Mutating a minibinder against a bacterial nucleotidyltransferase

The target is a bacterial nucleotidyltransferase, or possibly one domain of it. Its binding site is a mostly helical surface, with loops contributing a few residues.

Target sequence: MTKLEALKKQYKKALLRFEEILAEEKNDIVRDSAIKRFEFTFDLSWKLIKAFLEEEKGIKCVSPKECFRQAYRQGIIGYDDFWLKMADWRNETVHTYGEKFADTFYEKLPAAIERFKLLKKKLLDNAGR

Starting minibinder, 63 residues: MSEREKRKKKVKELLSEFLEAPPGSEEKKFYVELFKNLLKNKVISEEDFNELFGEAIHEKKAR

Structure prediction before any mutation:
Amino acid sequence: MTKLEALKKQYKKALLRFEEILAEEKNDIVRDSAIKRFEFTFDLSWKLIKAFLEEEKGIKCVSPKECFRQAYRQGIIGYDDFWLKMADWRNETVHTYGEKFADTFYEKLPAAIERFKLLKKKLLDNAGR
Amino acid sequence: MSEREKRKKKVKELLSEFLEAPPGSEEKKFYVELFKNLLKNKVISEEDFNELFGEAIHEKKAR
Repeated sequence: MTKLEALKKQYKKALLRFEEILAEEKNDIVRDSAIKRFEFTFDLSWKLIKAFLEEEKGIKCVSPKECFRQAYRQGIIGYDDFWLKMADWRNETVHTYGEKFADTFYEKLPAAIERFKLLKKKLLDNAGR
Repeated sequence: MSEREKRKKKVKELLSEFLEAPPGSEEKKFYVELFKNLLKNKVISEEDFNELFGEAIHEKKAR
């Protein structure tokens, strides 16, 4: 199994688990679980893009923002600064965060899922040929 | 059900999933990181976590 195929499998599972936890009734545990699921899915999203660009396009990128910009140039994602905002939010979650940040960020997670689903459709559904 | 009871119920569900996850898997790693965050941020007390952990282990062994 190639690195790209392994990442596709991991990404699909991570996104499914993220969708599941976000559908649950909110409480502090569910909120923090959803944020952690965002972290895992986000990390896989840019690594998946990186592997796809290297294997299919011969293009290298070495950071989340660089990979998202290249993905836009290659038609993998649409013009959307939300991907760059997610990279900033992911950096914020590296550190300990308070309840206020967690509650505010939780409200943004549905929009994050929508972007992750569009990426899945573009890279996984087409690649399943 | 009180908010504390809801949190404890959810944590116990997560612990059961953790115990079922294959050793060395990415899911096992996910749960370890999650529990560390919950304890560090004091979303659940160490006392409640340890009690629930023991209950989850006992329930798994009873299968």

The site offers basic residues (Arg17, Lys36, Arg37), acidic ones (Glu24, Asp28, Asp32) and hydrophobic ones (Ile29, Val30, Phe40). The binder meets them mainly with its first two helices. All structures and outcomes here come from computation, not from measurement. Each trial mutates the incumbent, meaning the best design so far, and is compared with it.

Trial 1. Should the binder carry E27Q, its predicted affinity for the target falls sharply. Glu27, on binder helix 2, forms salt bridges with target Arg17 and Arg37, whereas the Gln27 variant cannot be placed reliably. Glutamine keeps roughly the same shape but has no charge, which suggests that these arginines need an acidic partner.

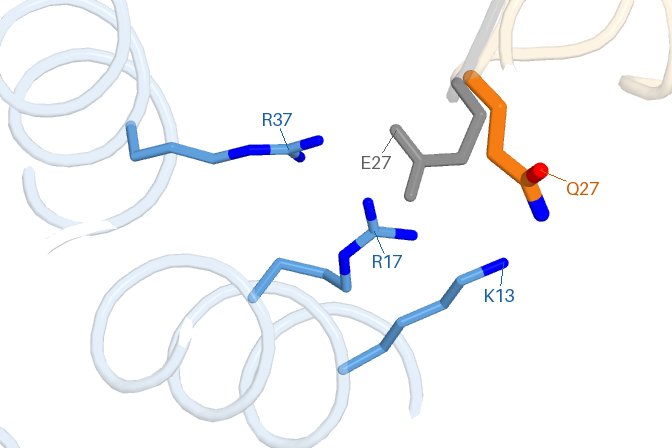
E27Q overlaid on the earlier pose, with the old side chain in gray, the new one in orange, and target Lys13, Arg17 and Arg37 in blue. Throughout, dashed lines are the polar contacts of just the one model drawn; the discussion ignores those that don't recur across predictions.

Trial 2. The thing to know about L14I+E17V+F30L+V43T is that it greatly weakens the predicted interaction. In the incumbent, binder Leu14 grazes target Ile29 and Ser33, and binder Glu17 pairs with target Arg17. Binder Phe30 rests against target Lys36, Arg37 and Phe40, while the binder's loop residue Val43 covers target Asp28 and Ile29. The variant has no dependable pose, and the blame cannot be divided among four simultaneous mutations.

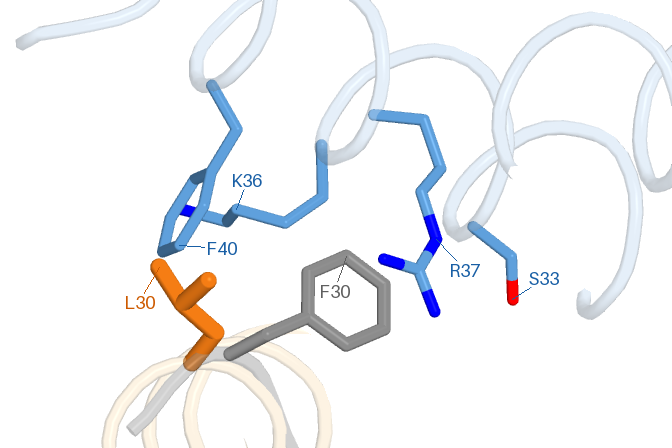
F30L overlaid on the earlier pose, with target Ser33, Lys36, Arg37 and Phe40.

Trial 3. For variant F30A, predicted affinity is far lower than the incumbent's. Alanine removes the ring that lies against target Phe40 and the long side chains of Lys36 and Arg37, and no convincing complex remains. A methyl group is probably too small to cover this patch.

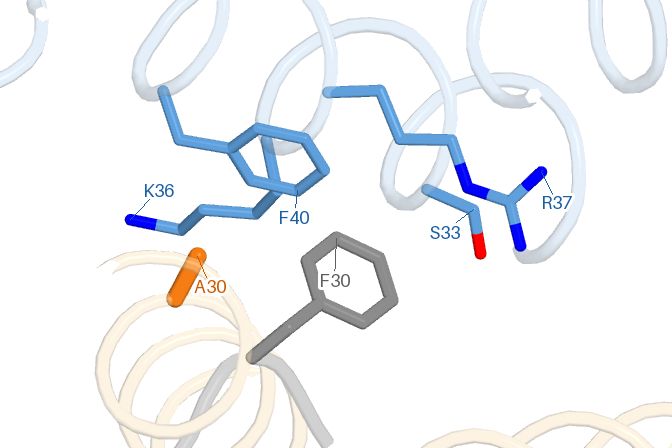
F30A beside target Ser33, Lys36, Arg37 and Phe40.

Trial 4. Against the incumbent, the R7V variant loses heavily on predicted affinity. Arg7, on binder helix 1, makes a salt bridge with target Asp28 and leans on target Ile29. With valine, the binder's placement becomes uncertain. Both reach and charge are gone, and either could matter.

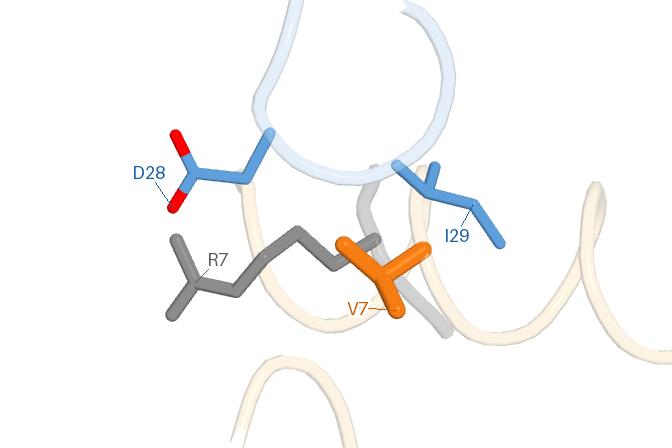
R7V beside target Asp28 and Ile29.

Trial 5. Should the binder carry N41I, its affinity is expected to fall. Asn41, on binder helix 2, only brushes target Asp32, Thr96 and Tyr97, yet the isoleucine variant has no reliable pose. A branched hydrophobic side chain may suit this fairly polar spot poorly, though such light contacts explain little.

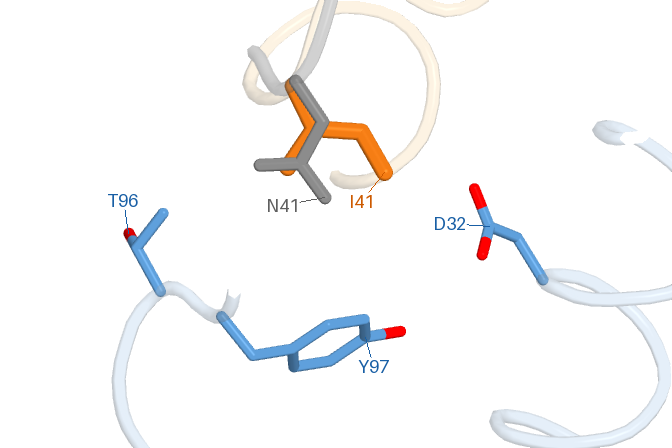
N41I with target Asp32, Thr96 and Tyr97.

Trial 6. The thing to know about F30M is that it strengthens the predicted interaction. Binder Met30 keeps the ring's target partners, Lys36, Arg37 and Phe40, and its flexible chain may fit among them more comfortably. Binder Leu34 also gains contact with target Asp32. The improvement comes even though binder Arg7 loses its salt bridge to target Asp28 and binder Glu33 nears the like-charged target Glu39. F30M is carried forward.

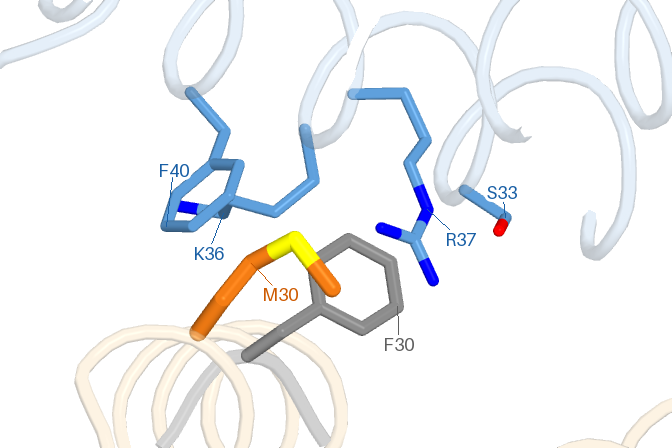
F30M among target Ser33, Lys36, Arg37 and Phe40.

Trial 7. Variant N37F has lower predicted affinity than the incumbent. Asn37, on binder helix 2, hardly reaches target Lys36, while phenylalanine settles against target Asp32 and Tyr97. Elsewhere, target Arg37 gains a salt bridge with binder Glu17 but loses its bridge with binder Glu27 and its hydrogen bond with binder Tyr31. Binder Lys10 also leaves target Val30. The added packing seems not to repay this rearrangement.

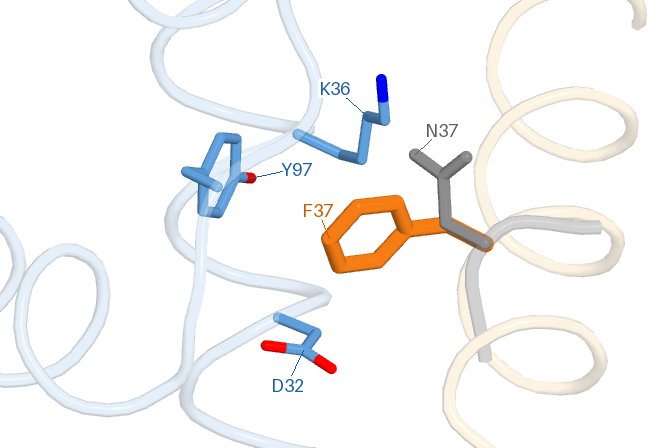
N37F with target Asp32, Lys36 and Tyr97.

Trial 8. Against the incumbent, the M30L variant loses by a wide margin on computed affinity. Leucine still touches target Lys36 and Phe40 but no longer Arg37, and the return of the bridge from binder Arg7 to target Asp28 does not compensate. Since phenylalanine and methionine both reach Arg37, binder position 30 appears to need length as well as hydrophobicity.

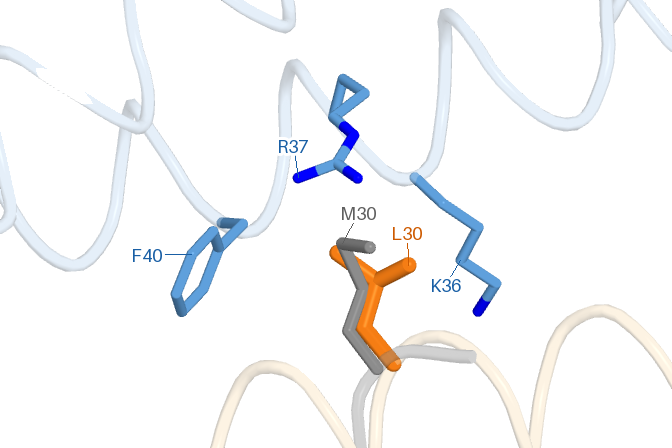
M30L beside target Lys36, Arg37 and Phe40.

Trial 9. Should the binder carry L34V, its predicted affinity drops steeply. Leu34, one turn along binder helix 2 from Met30, sits against target Asp32, Ser33 and Lys36. The valine variant cannot be positioned with confidence. Valine is shorter and less favorable in a helix, so it may both leave a gap and unsettle the binder.

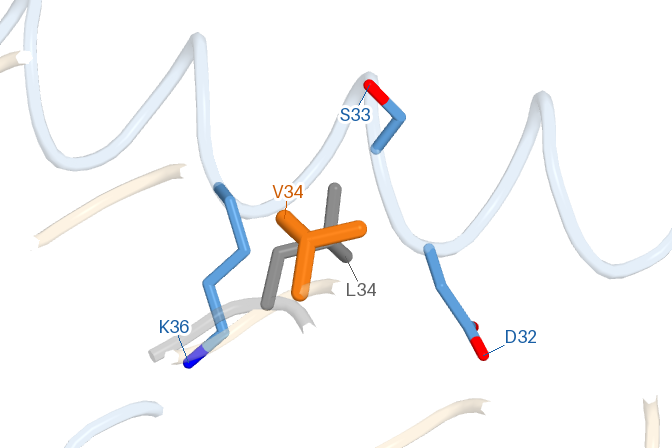
L34V with target Asp32, Ser33 and Lys36.

Trial 10. The thing to know about R7G+K10L+L14Y+L34A is that it severely weakens the modelled interaction. The binder adopts a different pose, in which none of the four positions holds a steady target contact. Binder Lys10 gives up its bridge to target Glu24 and its packing against Ile29 and Val30, and the packing by binder Arg7 and Leu34 also disappears. No one mutation can be singled out.

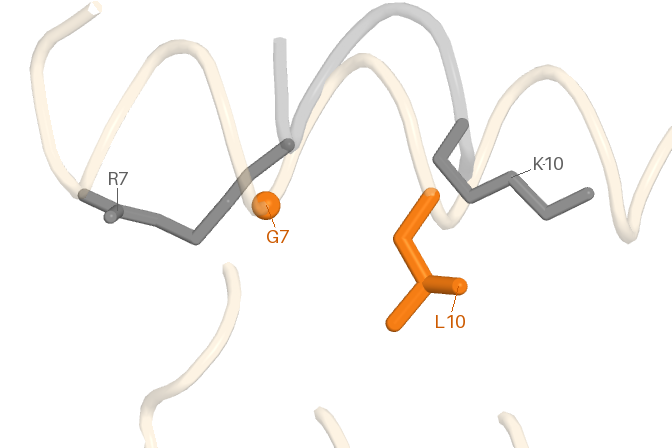
K10L and R7G, with the old binder overlaid on the new pose and no target residue near enough to draw.

Trial 11. For variant K6H, predicted affinity is much lower than the incumbent's. Lys6, on binder helix 1, forms a salt bridge with Glu25 in a target loop, while histidine makes no lasting contact. Being shorter and mostly neutral, histidine presumably cannot stand in for lysine here.

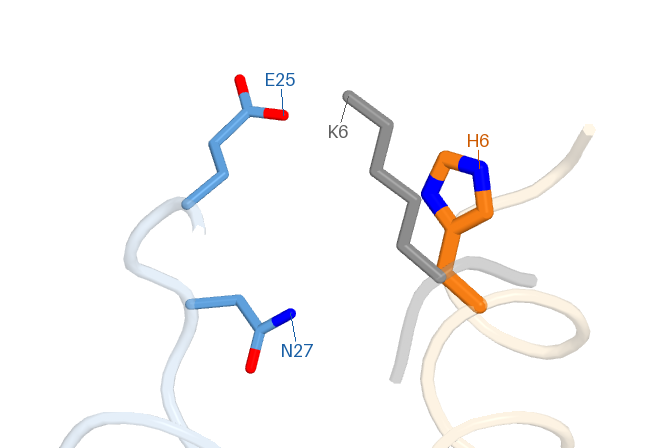
K6H near target Glu25 and Asn27.

Trial 12. Against the incumbent, the V11F variant wins by a large margin on predicted affinity. Val11, on binder helix 1, lies against target Ile29, which the larger phenylalanine only skims. Binder Arg7 regains its bridge to target Asp28, but binder Leu38 loses contact with target Ile29, and binder Glu3 approaches the like-charged target Glu25. These contacts do not account for so large a gain. V11F joins F30M in the incumbent.

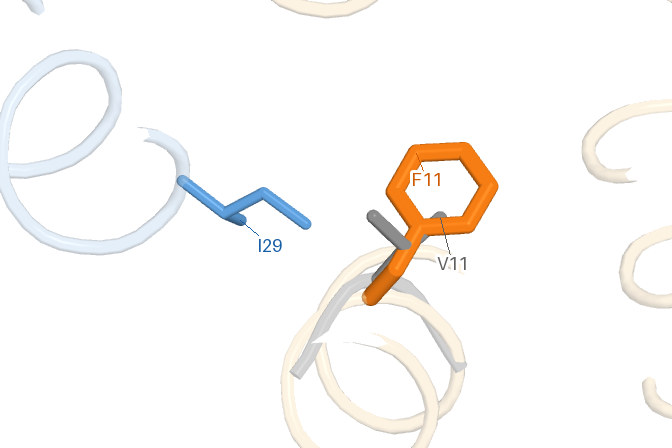
V11F beside target Ile29.

Trial 13. Should the binder carry K10I, its affinity is predicted to fall. Isoleucine preserves the lysine's packing against target Glu24 and Val30, but loses the Glu24 salt bridge and the Ile29 contact. Among other shifts, binder Met30 leaves target Arg37, and binder Lys40 loses its hydrogen bond to target Thr96. Lysine probably suits this spot because it offers both a hydrocarbon stem and a charged tip.

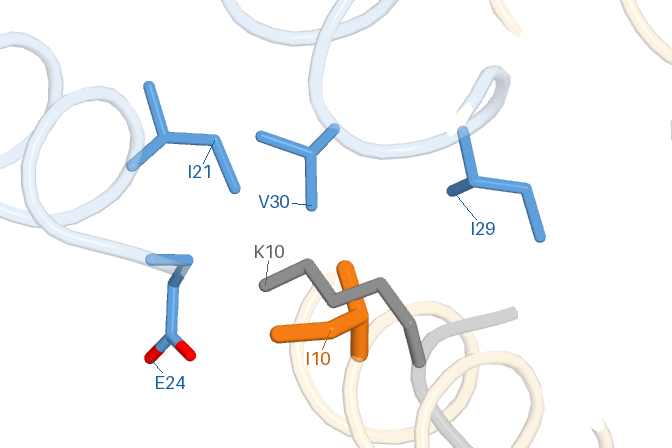
K10I with target Ile21, Glu24, Ile29 and Val30.

Trial 14. The thing to know about K60R is that it leaves the predicted interaction about the same. Position 60 is on binder helix 3, where neither side chain makes steady contact with the target. That fits a charge-preserving swap outside the interface, and the incumbent keeps Lys60.

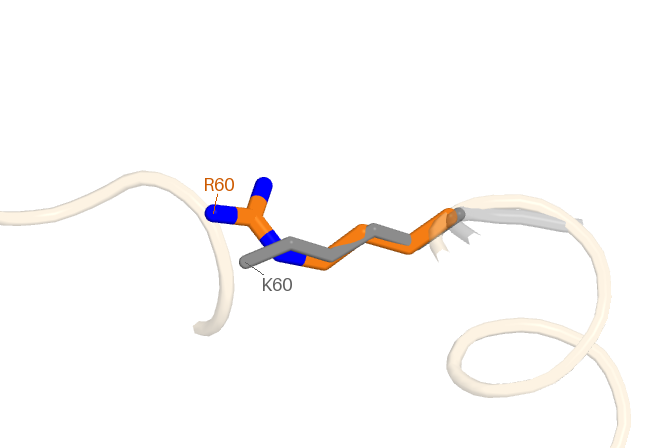
K60R, with no target residue near enough to draw.

Trial 15. Variant L14F+E26H+L38E+V43L has far lower predicted affinity than the incumbent. Beforehand, binder Leu14, Glu26 and Leu38 touch target Ser33, Phe40 and Asp32 respectively, and binder Val43 covers target Asp28 and Ile29. Afterwards the pose changes and all these contacts are lost. Glutamate at binder position 38 could repel target Asp32, but this trial does not isolate that effect.

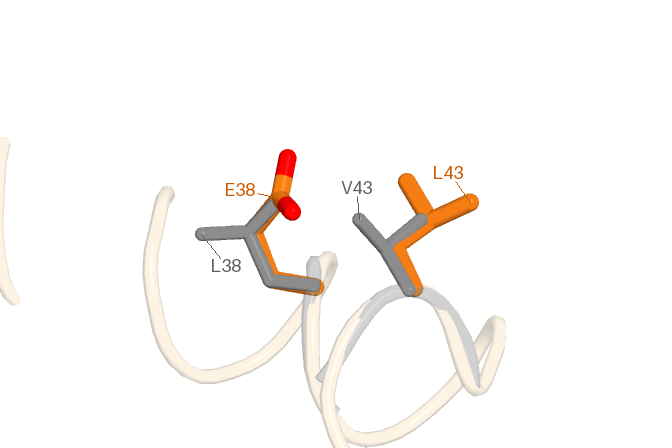
V43L and L38E, with the old binder overlaid on the new pose and no target residue within drawing range.

Trial 16. Against the incumbent, the K8L+E13K+E20D+A21L variant wins on predicted affinity. None of the new side chains, on binder helix 1 and the following loop, contacts the target steadily. Of the old ones, only Glu13 has a target neighbor, the like-charged Glu24. Elsewhere, binder Leu38 regains target Ile29, and binder Arg7 shifts its packing from target Ile29 to Asp28. Relief of charge repulsion is a plausible contributor, but the credit belongs to the set, and all four mutations are kept.

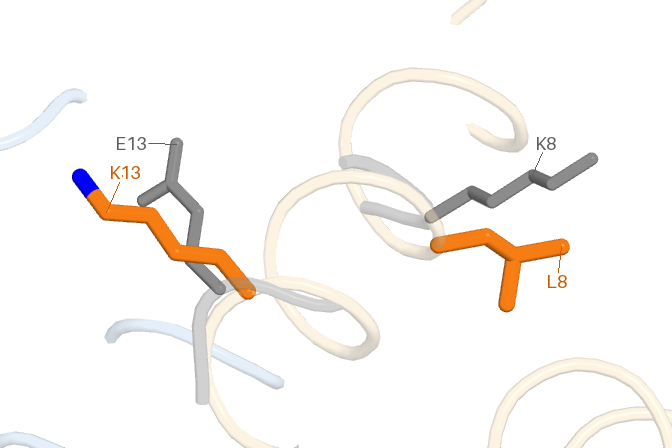
E13K and K8L, with no target residue close enough to show.

The best design overall is K8L+V11F+E13K+E20D+A21L+F30M. It is predicted to bind far better than the starting design, and its interface is modelled with confidence.

Final sequence: MSEREKRLKKFKKLLSEFLDLPPGSEEKKMYVELFKNLLKNKVISEEDFNELFGEAIHEKKAR

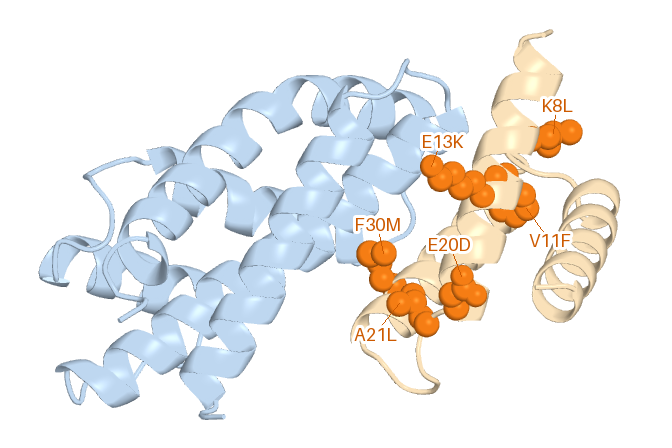
The whole final complex, with the target in pale blue, the binder in pale orange and the side chains that differ from the start as orange spheres.

So what does this target want? On binder helix 2, the predictions favor an acid at position 27, where glutamate ends up pairing with target Lys13, Arg17 and Arg37. They also favor a long hydrophobic side chain at 30, methionine ahead of phenylalanine, to span target Lys36, Arg37 and Phe40. Leucine is preferred to valine at 34, and small polar asparagines do better than the hydrophobic replacements tried at 37 and 41.

On binder helix 1, the predictions favor long basic side chains at 6, 7 and 10, facing target Glu25, Asp28 and Glu24 respectively. They strongly prefer phenylalanine to valine at 11, for reasons the contacts leave open, and it may help to keep an acid away from 13. The changes they warn against are neutralizing binder positions 6, 7, 10 or 27 and shortening the side chains at 30 or 34, even by swaps that look conservative.